Q: The target's only phenylalanine sits on a helix, among alanines, leucines and arginines. What suits a surface like that? The protein is a methionine ABC transporter ATP-binding protein, or possibly one domain of it, and the binder is a nanobody.

The target sequence is: MILPAERELRTVLARFAQARIDHDVCPTGSTSRILEDATYTLCVLTGARTAEQALRTADTLLEQYAGRVTVSVEDETLAA

The starting nanobody is: QVQLVETGGGLVQPGGSLRLSCTASGYTSDGLVSNWVRQAPGKGLEWLSGILTAIGFKYYVDSVKGRFTISRDNAKNTLYLQMNSLQPDDTAVYFCARSSRITANVGYMDYWGQGTQVTVSS

This is the structural model for those sequences.
């Protein structure tokens, strides 16, 4: 299984969060379509069937990236 | 069970700044998002900003972007709202709230504080 890049996941999360809020504040055809697109992208990236599941998966993935930051910390330690 | 207590409200002149705090006591239930919401006199509840608890991702309603900053201090279990460039239209009772989802719909807030008054007047 190939994990999504952390930057990509954060970007897709940001787009979803903004689209969700915009639609909640002003529910129109335009904000609904933007939310549907952002939700689809988030679900595809996380392998989830719903936005709720996608957010829980994203939390798990971001914790895994934090664990993988130990590789970056290890590199930083070796450079010192 | 979560109890939320807001502090930091008060009277401020237009253009001024305030920082609101929200201290959570007890163990946090499964709250995905910490939120700030306000209610202006005679108006309904207006969602302002949220922060994802796990990753610290922040988002705002357009009307406060650039002026308000949400943050949290995990060690103190405290949520903050830094409000700059305040105007009379920002006068309201400000609430912190927890939700299980990203939403601006205040009906999905699971836990509420009692609110703190912010008054912007010359």
């Amino acid at each position: 299984m190939i994990l999504p890049a952390e930057r990509e996941l954060r970007t897709v999360l940001a787009r979803f969060a903004q689209a969700r809020i915009d639609h909640d504040v002003c529910p129109t055809g335009s904000t609904s379509r933007i939310l549907e697109d952002a939700t689809y992208t988030l679900c595809v990236l996380t392998g989830a069937r719903t936005a709720e599941q996608a957010l829980r998966t994203a939390d798990t993935l971001l914790e895994q990236y934090a664990g993988r930051v130990t590789v970056s910390v290890e590199d930083e330690t070796l450079a010192a | 069970q979560v109890q939320l207590v807001e502090t930091g409200g008060g009277l401020v002149q237009p253009g001024g700044s305030l920082r609101l705090s929200c201290t959570a006591s007890g163990y946090t239930s499964d709250g995905l998002v910490s939120n700030w919401v306000r209610q202006a006199p005679g108006k309904g509840l207006e969602w302002l900003s949220g922060i994802l608890t796990a990753i610290g991702f922040k988002y705002y309603v357009d009307s406060v972007k650039g002026r308000f900053t949400i943050s949290r201090d995990n060690a103190k279990n405290t949520l903050y709202l830094q409000m700059n460039s305040l105007q009379p239209d920002d006068t309201a009772v400000y609430f912190c709230a927890r939700s299980s989802r990203i939403t601006a719909n205040v009906g999905y807030m699971d836990y509420w504080g009692q609110g703190t008054q912010v008054t912007v007047s010359s």

A: Every structure and outcome here is predicted, and none is measured. Each candidate is compared with the baseline, the best design so far. Numbering runs sequentially along each chain, without an antibody scheme.

Q: What does D to S at position 30, in the nanobody's CDR1, do?

A: The candidate ranks about level with the start, which remains the baseline. Serine removes a negative charge, but neither version has a reliable placement on the target.

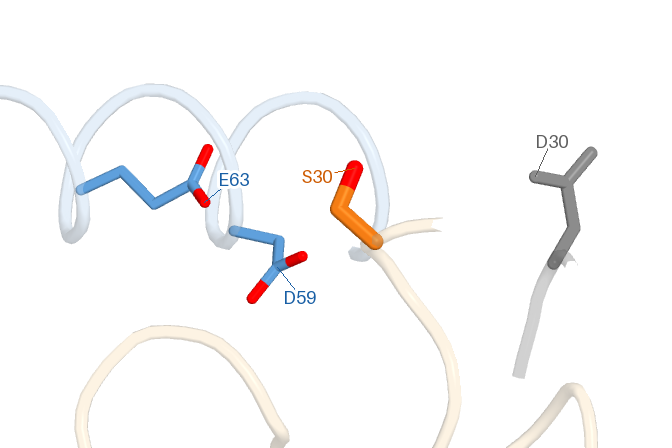
D to S at position 30 near target D59 and E63, with the old binder laid onto the new pose; old side chains are gray, new ones orange and target residues blue. In every panel, a dashed line is a polar contact in that particular model; the discussion ignores those that don't recur across predictions.

Q: And L to M at position 32 in CDR1, with T to E at position 103 in CDR3?

A: That pair ranks lower. It introduces a more flexible hydrophobic side chain and a negative charge, but the pose stays uncertain, and neither substitution can be blamed alone.

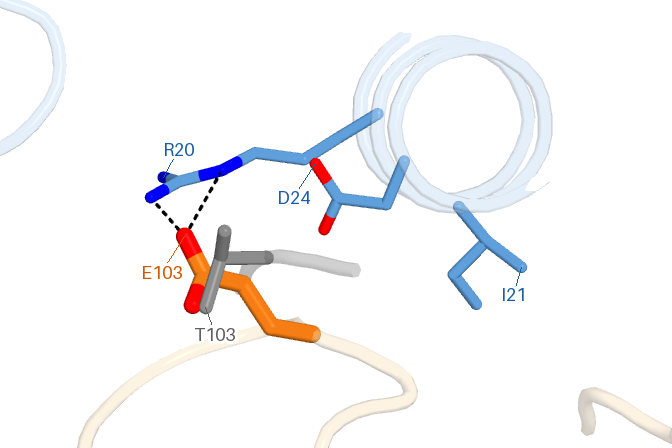
T to E at position 103, with target R20, I21 and D24.

Q: What about T to F at position 103 by itself?

A: It also ranks lower. A small hydroxyl-bearing side chain gives way to an aromatic ring, with no trustworthy contacts to explain the drop.

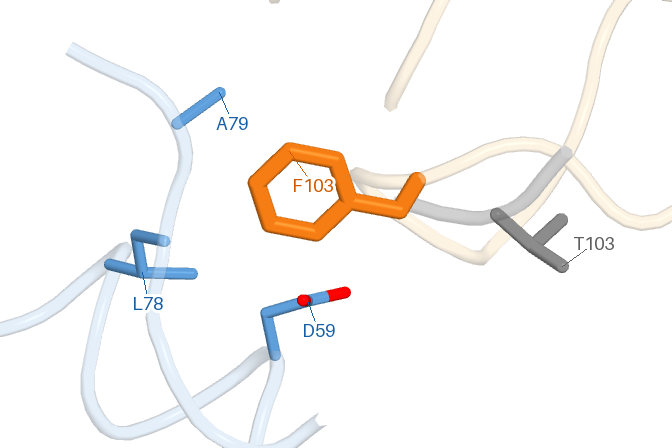
T to F at position 103 near target D59, L78 and A79, with the old binder laid onto the new pose.

Q: And T to L at position 103?

A: Lower again, and still without a settled pose, so T103 stays. All three replacements are larger and lack threonine's hydroxyl, which may point to a preference for something small and polar.

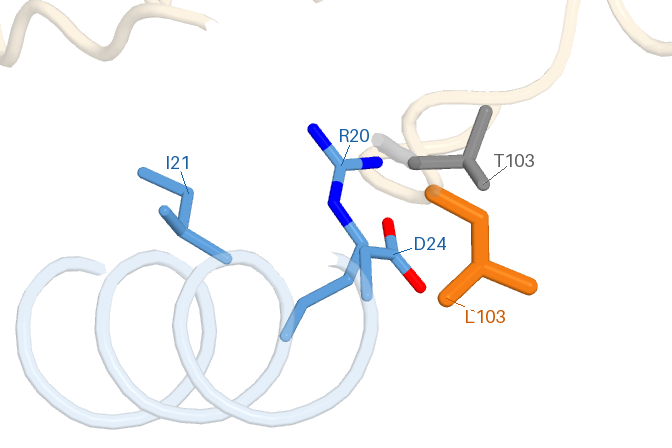
T to L at position 103, with target R20, I21 and D24.

Q: Next door in CDR3, how does I to P at position 102 fare?

A: It ranks higher and becomes the baseline. The nanobody now has a credible pose, with P102 resting against target F16 and A17. Proline restricts the backbone, so it plausibly steadies the loop while offering a compact ring to this nonpolar patch.

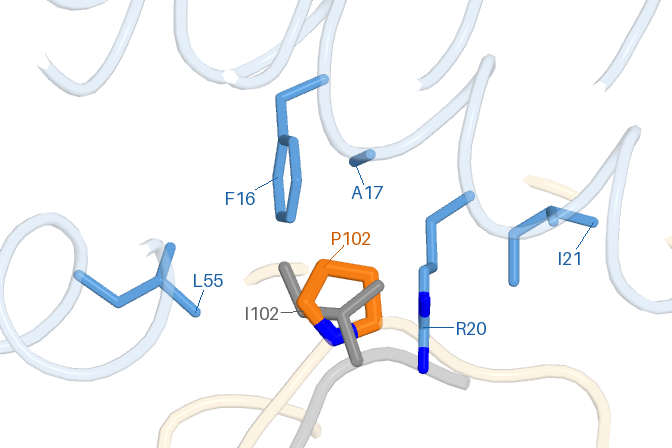
I to P at position 102, with target F16, A17, R20, I21 and L55.

Q: What follows from I to T at position 55 in CDR2, plus R to K at position 101 in CDR3?

A: The candidate ranks lower, and its placement becomes uncertain. In the baseline, binder I55 lies against target R10, L13, A14 and L62, while binder R101 forms a salt bridge with target E52 but sits near the similarly charged R20. Threonine offers less hydrophobic surface, and lysine keeps the charge in a different shape. Either could be responsible.

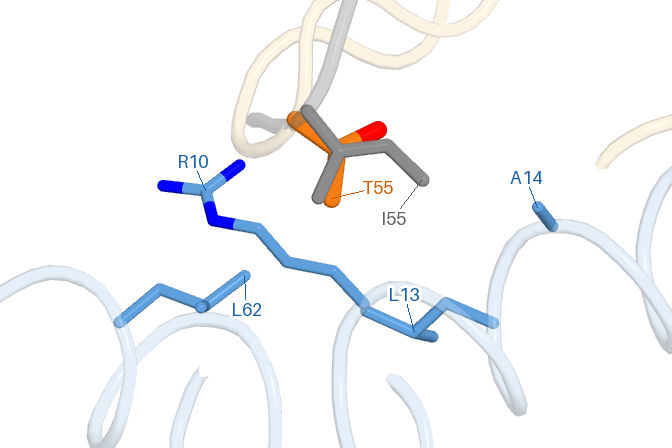
I to T at position 55, with target R10, L13, A14 and L62.

Q: How about A to Y at position 54, in CDR2?

A: This ranks lower. Binder A54 only grazes target R10, D59 and L62, and with tyrosine there is no dependable pose. A light contact need not mean there is room for a rigid ring.

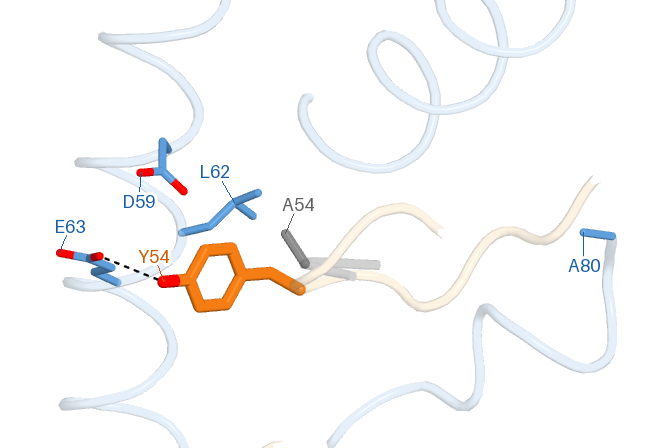
A to Y at position 54, with target D59, L62, E63 and A80.

Q: And A to F at position 54?

A: It too ranks lower, trading alanine's glancing contacts for an unresolved placement. Since phenylalanine lacks tyrosine's hydroxyl, the ring they share is the likelier difficulty.

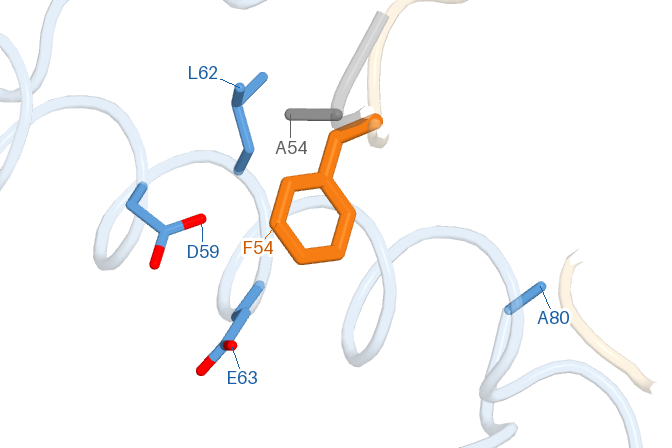
A to F at position 54, with target D59, L62, E63 and A80.

Q: Still in CDR2, what of I to W at position 55 with F to D at position 57?

A: Together they rank lower. Binder I55 covers the patch around target L13, and binder F57 lies along target A14, A17 and Q18; the candidate has no clear pose. Tryptophan may be too bulky, or aspartate may suit the alanine surface poorly, but the effects are not separated.

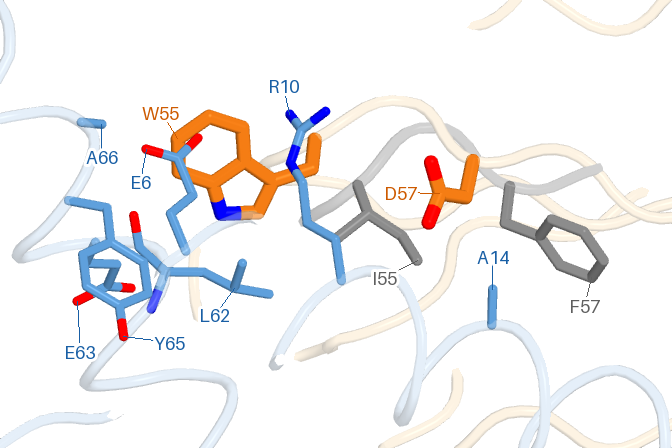
I to W at position 55 and F to D at position 57, with target residues including R10, A14 and L62.

Q: What happens with R to L at position 101?

A: It ranks far higher and joins P102 in the baseline. The salt bridge to target E52 goes, but so does the positive charge beside target R20. Leucine nestles against target F16, R20, A51, E52 and L55, and the backbone of binder P102 gains a hydrogen bond to R20. The inference is that this spot is a hydrophobic pocket with a charged rim, where fitting in and avoiding repulsion outweigh a salt bridge.

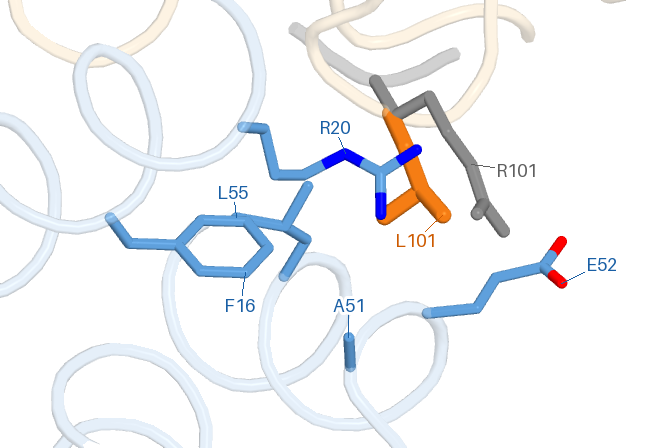
R to L at position 101, with target F16, R20, A51, E52 and L55.

Q: Now take I to V at position 55, with S to R at position 100 in CDR3. What changes?

A: The result ranks lower. Binder I55 meets target R10, L13 and A14 in this baseline, whereas valine meets L13 and L62, and binder F57 loses touch with target Q18. Arginine at 100 leans on target E52 just as serine does. Poorer CDR2 packing is a reasonable suspect, though arginine may contribute.

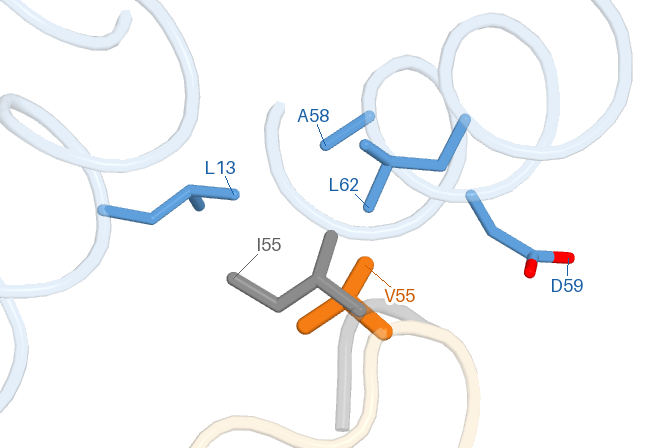
I to V at position 55 near target L13, A58, D59 and L62, with the old binder laid onto the new pose.

Q: What about F to V at position 57 and Y to K at position 59, both in CDR2?

A: That candidate ranks far lower. Valine keeps target A14 but no longer reaches A17 or Q18. Lysine still touches target I21, although a charged, flexible chain probably covers it less well than a ring. At least one of these aromatics seems important.

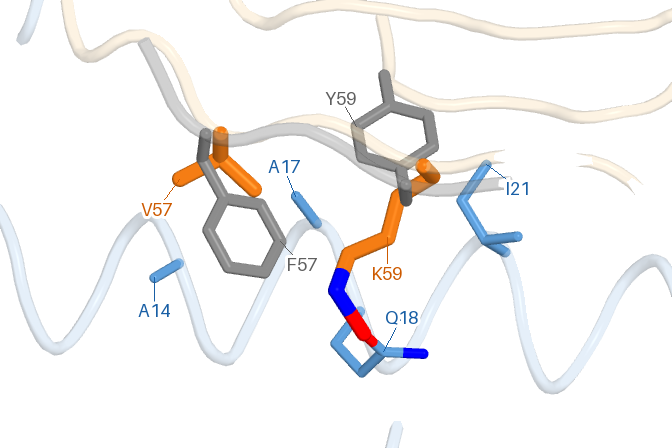
F to V at position 57 and Y to K at position 59, with target A14, A17, Q18 and I21.

Q: And L to Y at position 52 in CDR2, with P to L at position 102?

A: Far lower as well, with no reliable pose. In the baseline, binder L52 contacts target L13, while P102 sits against target F16, A17 and R20 and makes its backbone hydrogen bond. Both replacements add bulk, and leucine frees the backbone, so crowding and a looser loop are both possible.

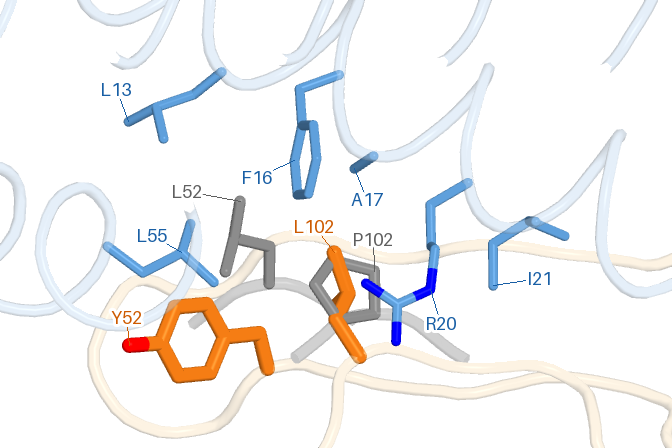
P to L at position 102 and L to Y at position 52, with target residues including L13, F16, A17 and R20.

Q: How does L to I at position 32 do alongside N to F at position 105, in CDR3?

A: The ranking is essentially unchanged, and the baseline stands. Position 32 keeps target L55 but loses R56, while phenylalanine lies against target D24, which asparagine only brushes. The loss and gain may cancel, or neither may matter much.

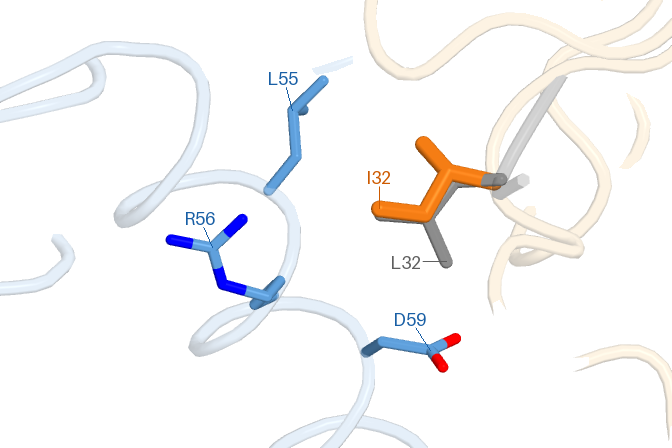
L to I at position 32, with target L55, R56 and D59.

Q: What about L to W at position 101 with P to F at position 102?

A: This pair ranks far lower. The fit of L101 and P102 around target F16 and R20 gives way to an uncertain placement. Both newcomers are hydrophobic, which suggests that size or loop shape also counts here.

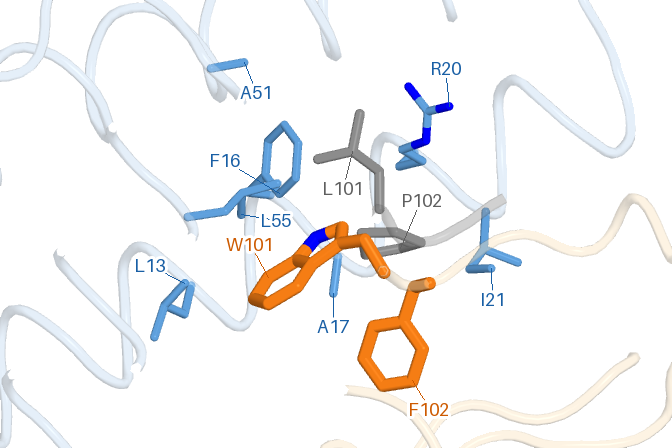
L to W at position 101 and P to F at position 102, with target residues including F16, A17, R20, A51 and L55.

Q: And P to Q at position 102 alone?

A: It ranks far lower, and here the substitution is isolated. Proline's packing on target F16, A17 and R20 is replaced by no convincing pose. Glutamine has a backbone carbonyl too, so proline's advantage probably lies in its compact ring and in holding that backbone toward R20.

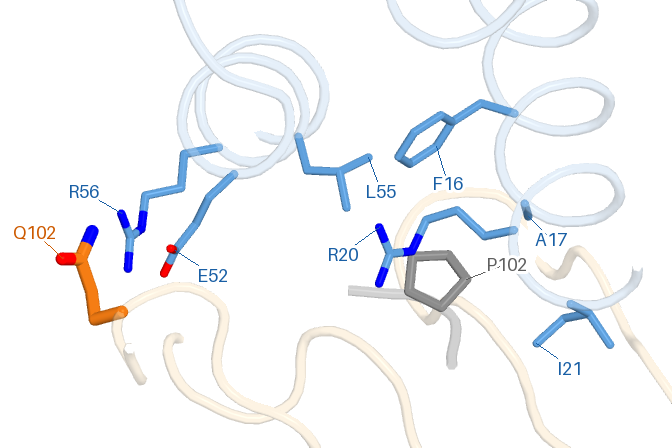
P to Q at position 102, laid onto the earlier design's pose, with target residues including F16, A17, R20 and I21.

Q: What comes of L to Y at position 32 with A to L at position 54?

A: The candidate ranks higher, and both are carried forward. Tyrosine keeps leucine's contacts with target L55 and R56, and adds packing and a hydrogen bond to target D59. Binder L54 settles against target L55 and D59, where alanine hardly reached the surface. Leucine may fit where the aromatic rings did not, although those were on an earlier baseline, and the credit cannot be divided between the two substitutions.

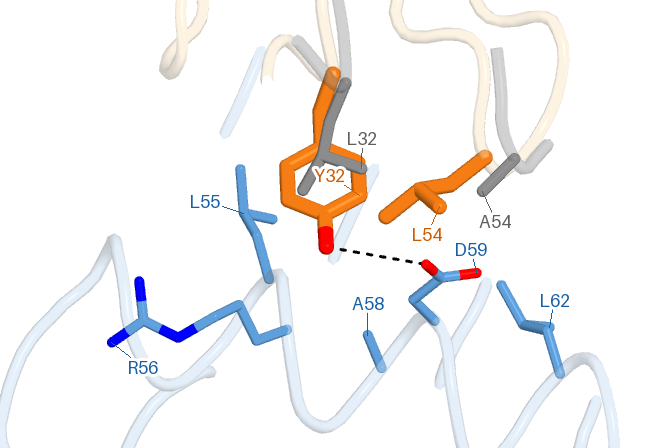
L to Y at position 32 and A to L at position 54, with target L55, R56, A58, D59 and L62.

Q: And T to L at position 53 with G to D at position 56, both in CDR2?

A: This ranks higher and becomes the baseline. Neither position touches the target consistently, before or after, so the contacts do not explain the gain. An effect on loop shape is only a guess.

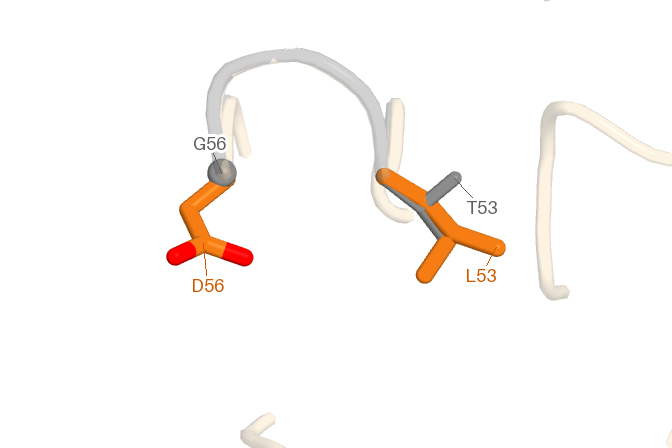
T to L at position 53 and G to D at position 56, with no target residue close enough to draw.

Q: Which design stands highest overall?

A: That latest baseline, which ranks far higher than the start and has a confidently predicted interface. It carries Y32, L53, L54, D56, L101 and P102.

Its sequence is: QVQLVETGGGLVQPGGSLRLSCTASGYTSDGYVSNWVRQAPGKGLEWLSGILLLIDFKYYVDSVKGRFTISRDNAKNTLYLQMNSLQPDDTAVYFCARSSLPTANVGYMDYWGQGTQVTVSS

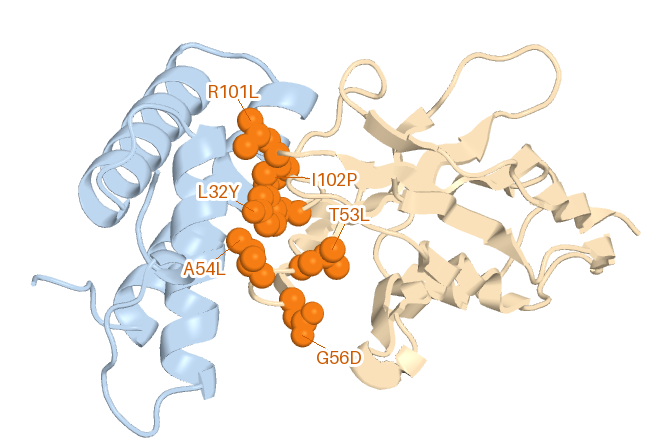
The whole final complex, with the target pale blue, the binder pale orange and side chains that differ from the start as orange spheres.

Q: So what does this target want from a binder?

A: The predictions favor compact nonpolar side chains around target F16 and R20: leucine at binder position 101 and proline at 102, each supported by a single substitution. Beside them, binder T103 and the backbone of A104 hydrogen-bond to target D24.

They also favor hydrophobic cover along that helix, with binder L52 and I55 on target L13, F57 across target A14, A17 and Q18, and Y59 and framework W47 on target I21. On the other helical stretch, binder Y32 and L54, favored as a pair, meet target L55 and D59, while binder D30 forms a salt bridge with target R56.

They argue against a positive charge at 101, replacing proline at 102, and aromatic rings at 54. With less certainty, since the substitutions come in pairs, they also disfavor extra bulk at 52, 55 or 101, a smaller side chain at 55, and giving up the rings at 57 and 59.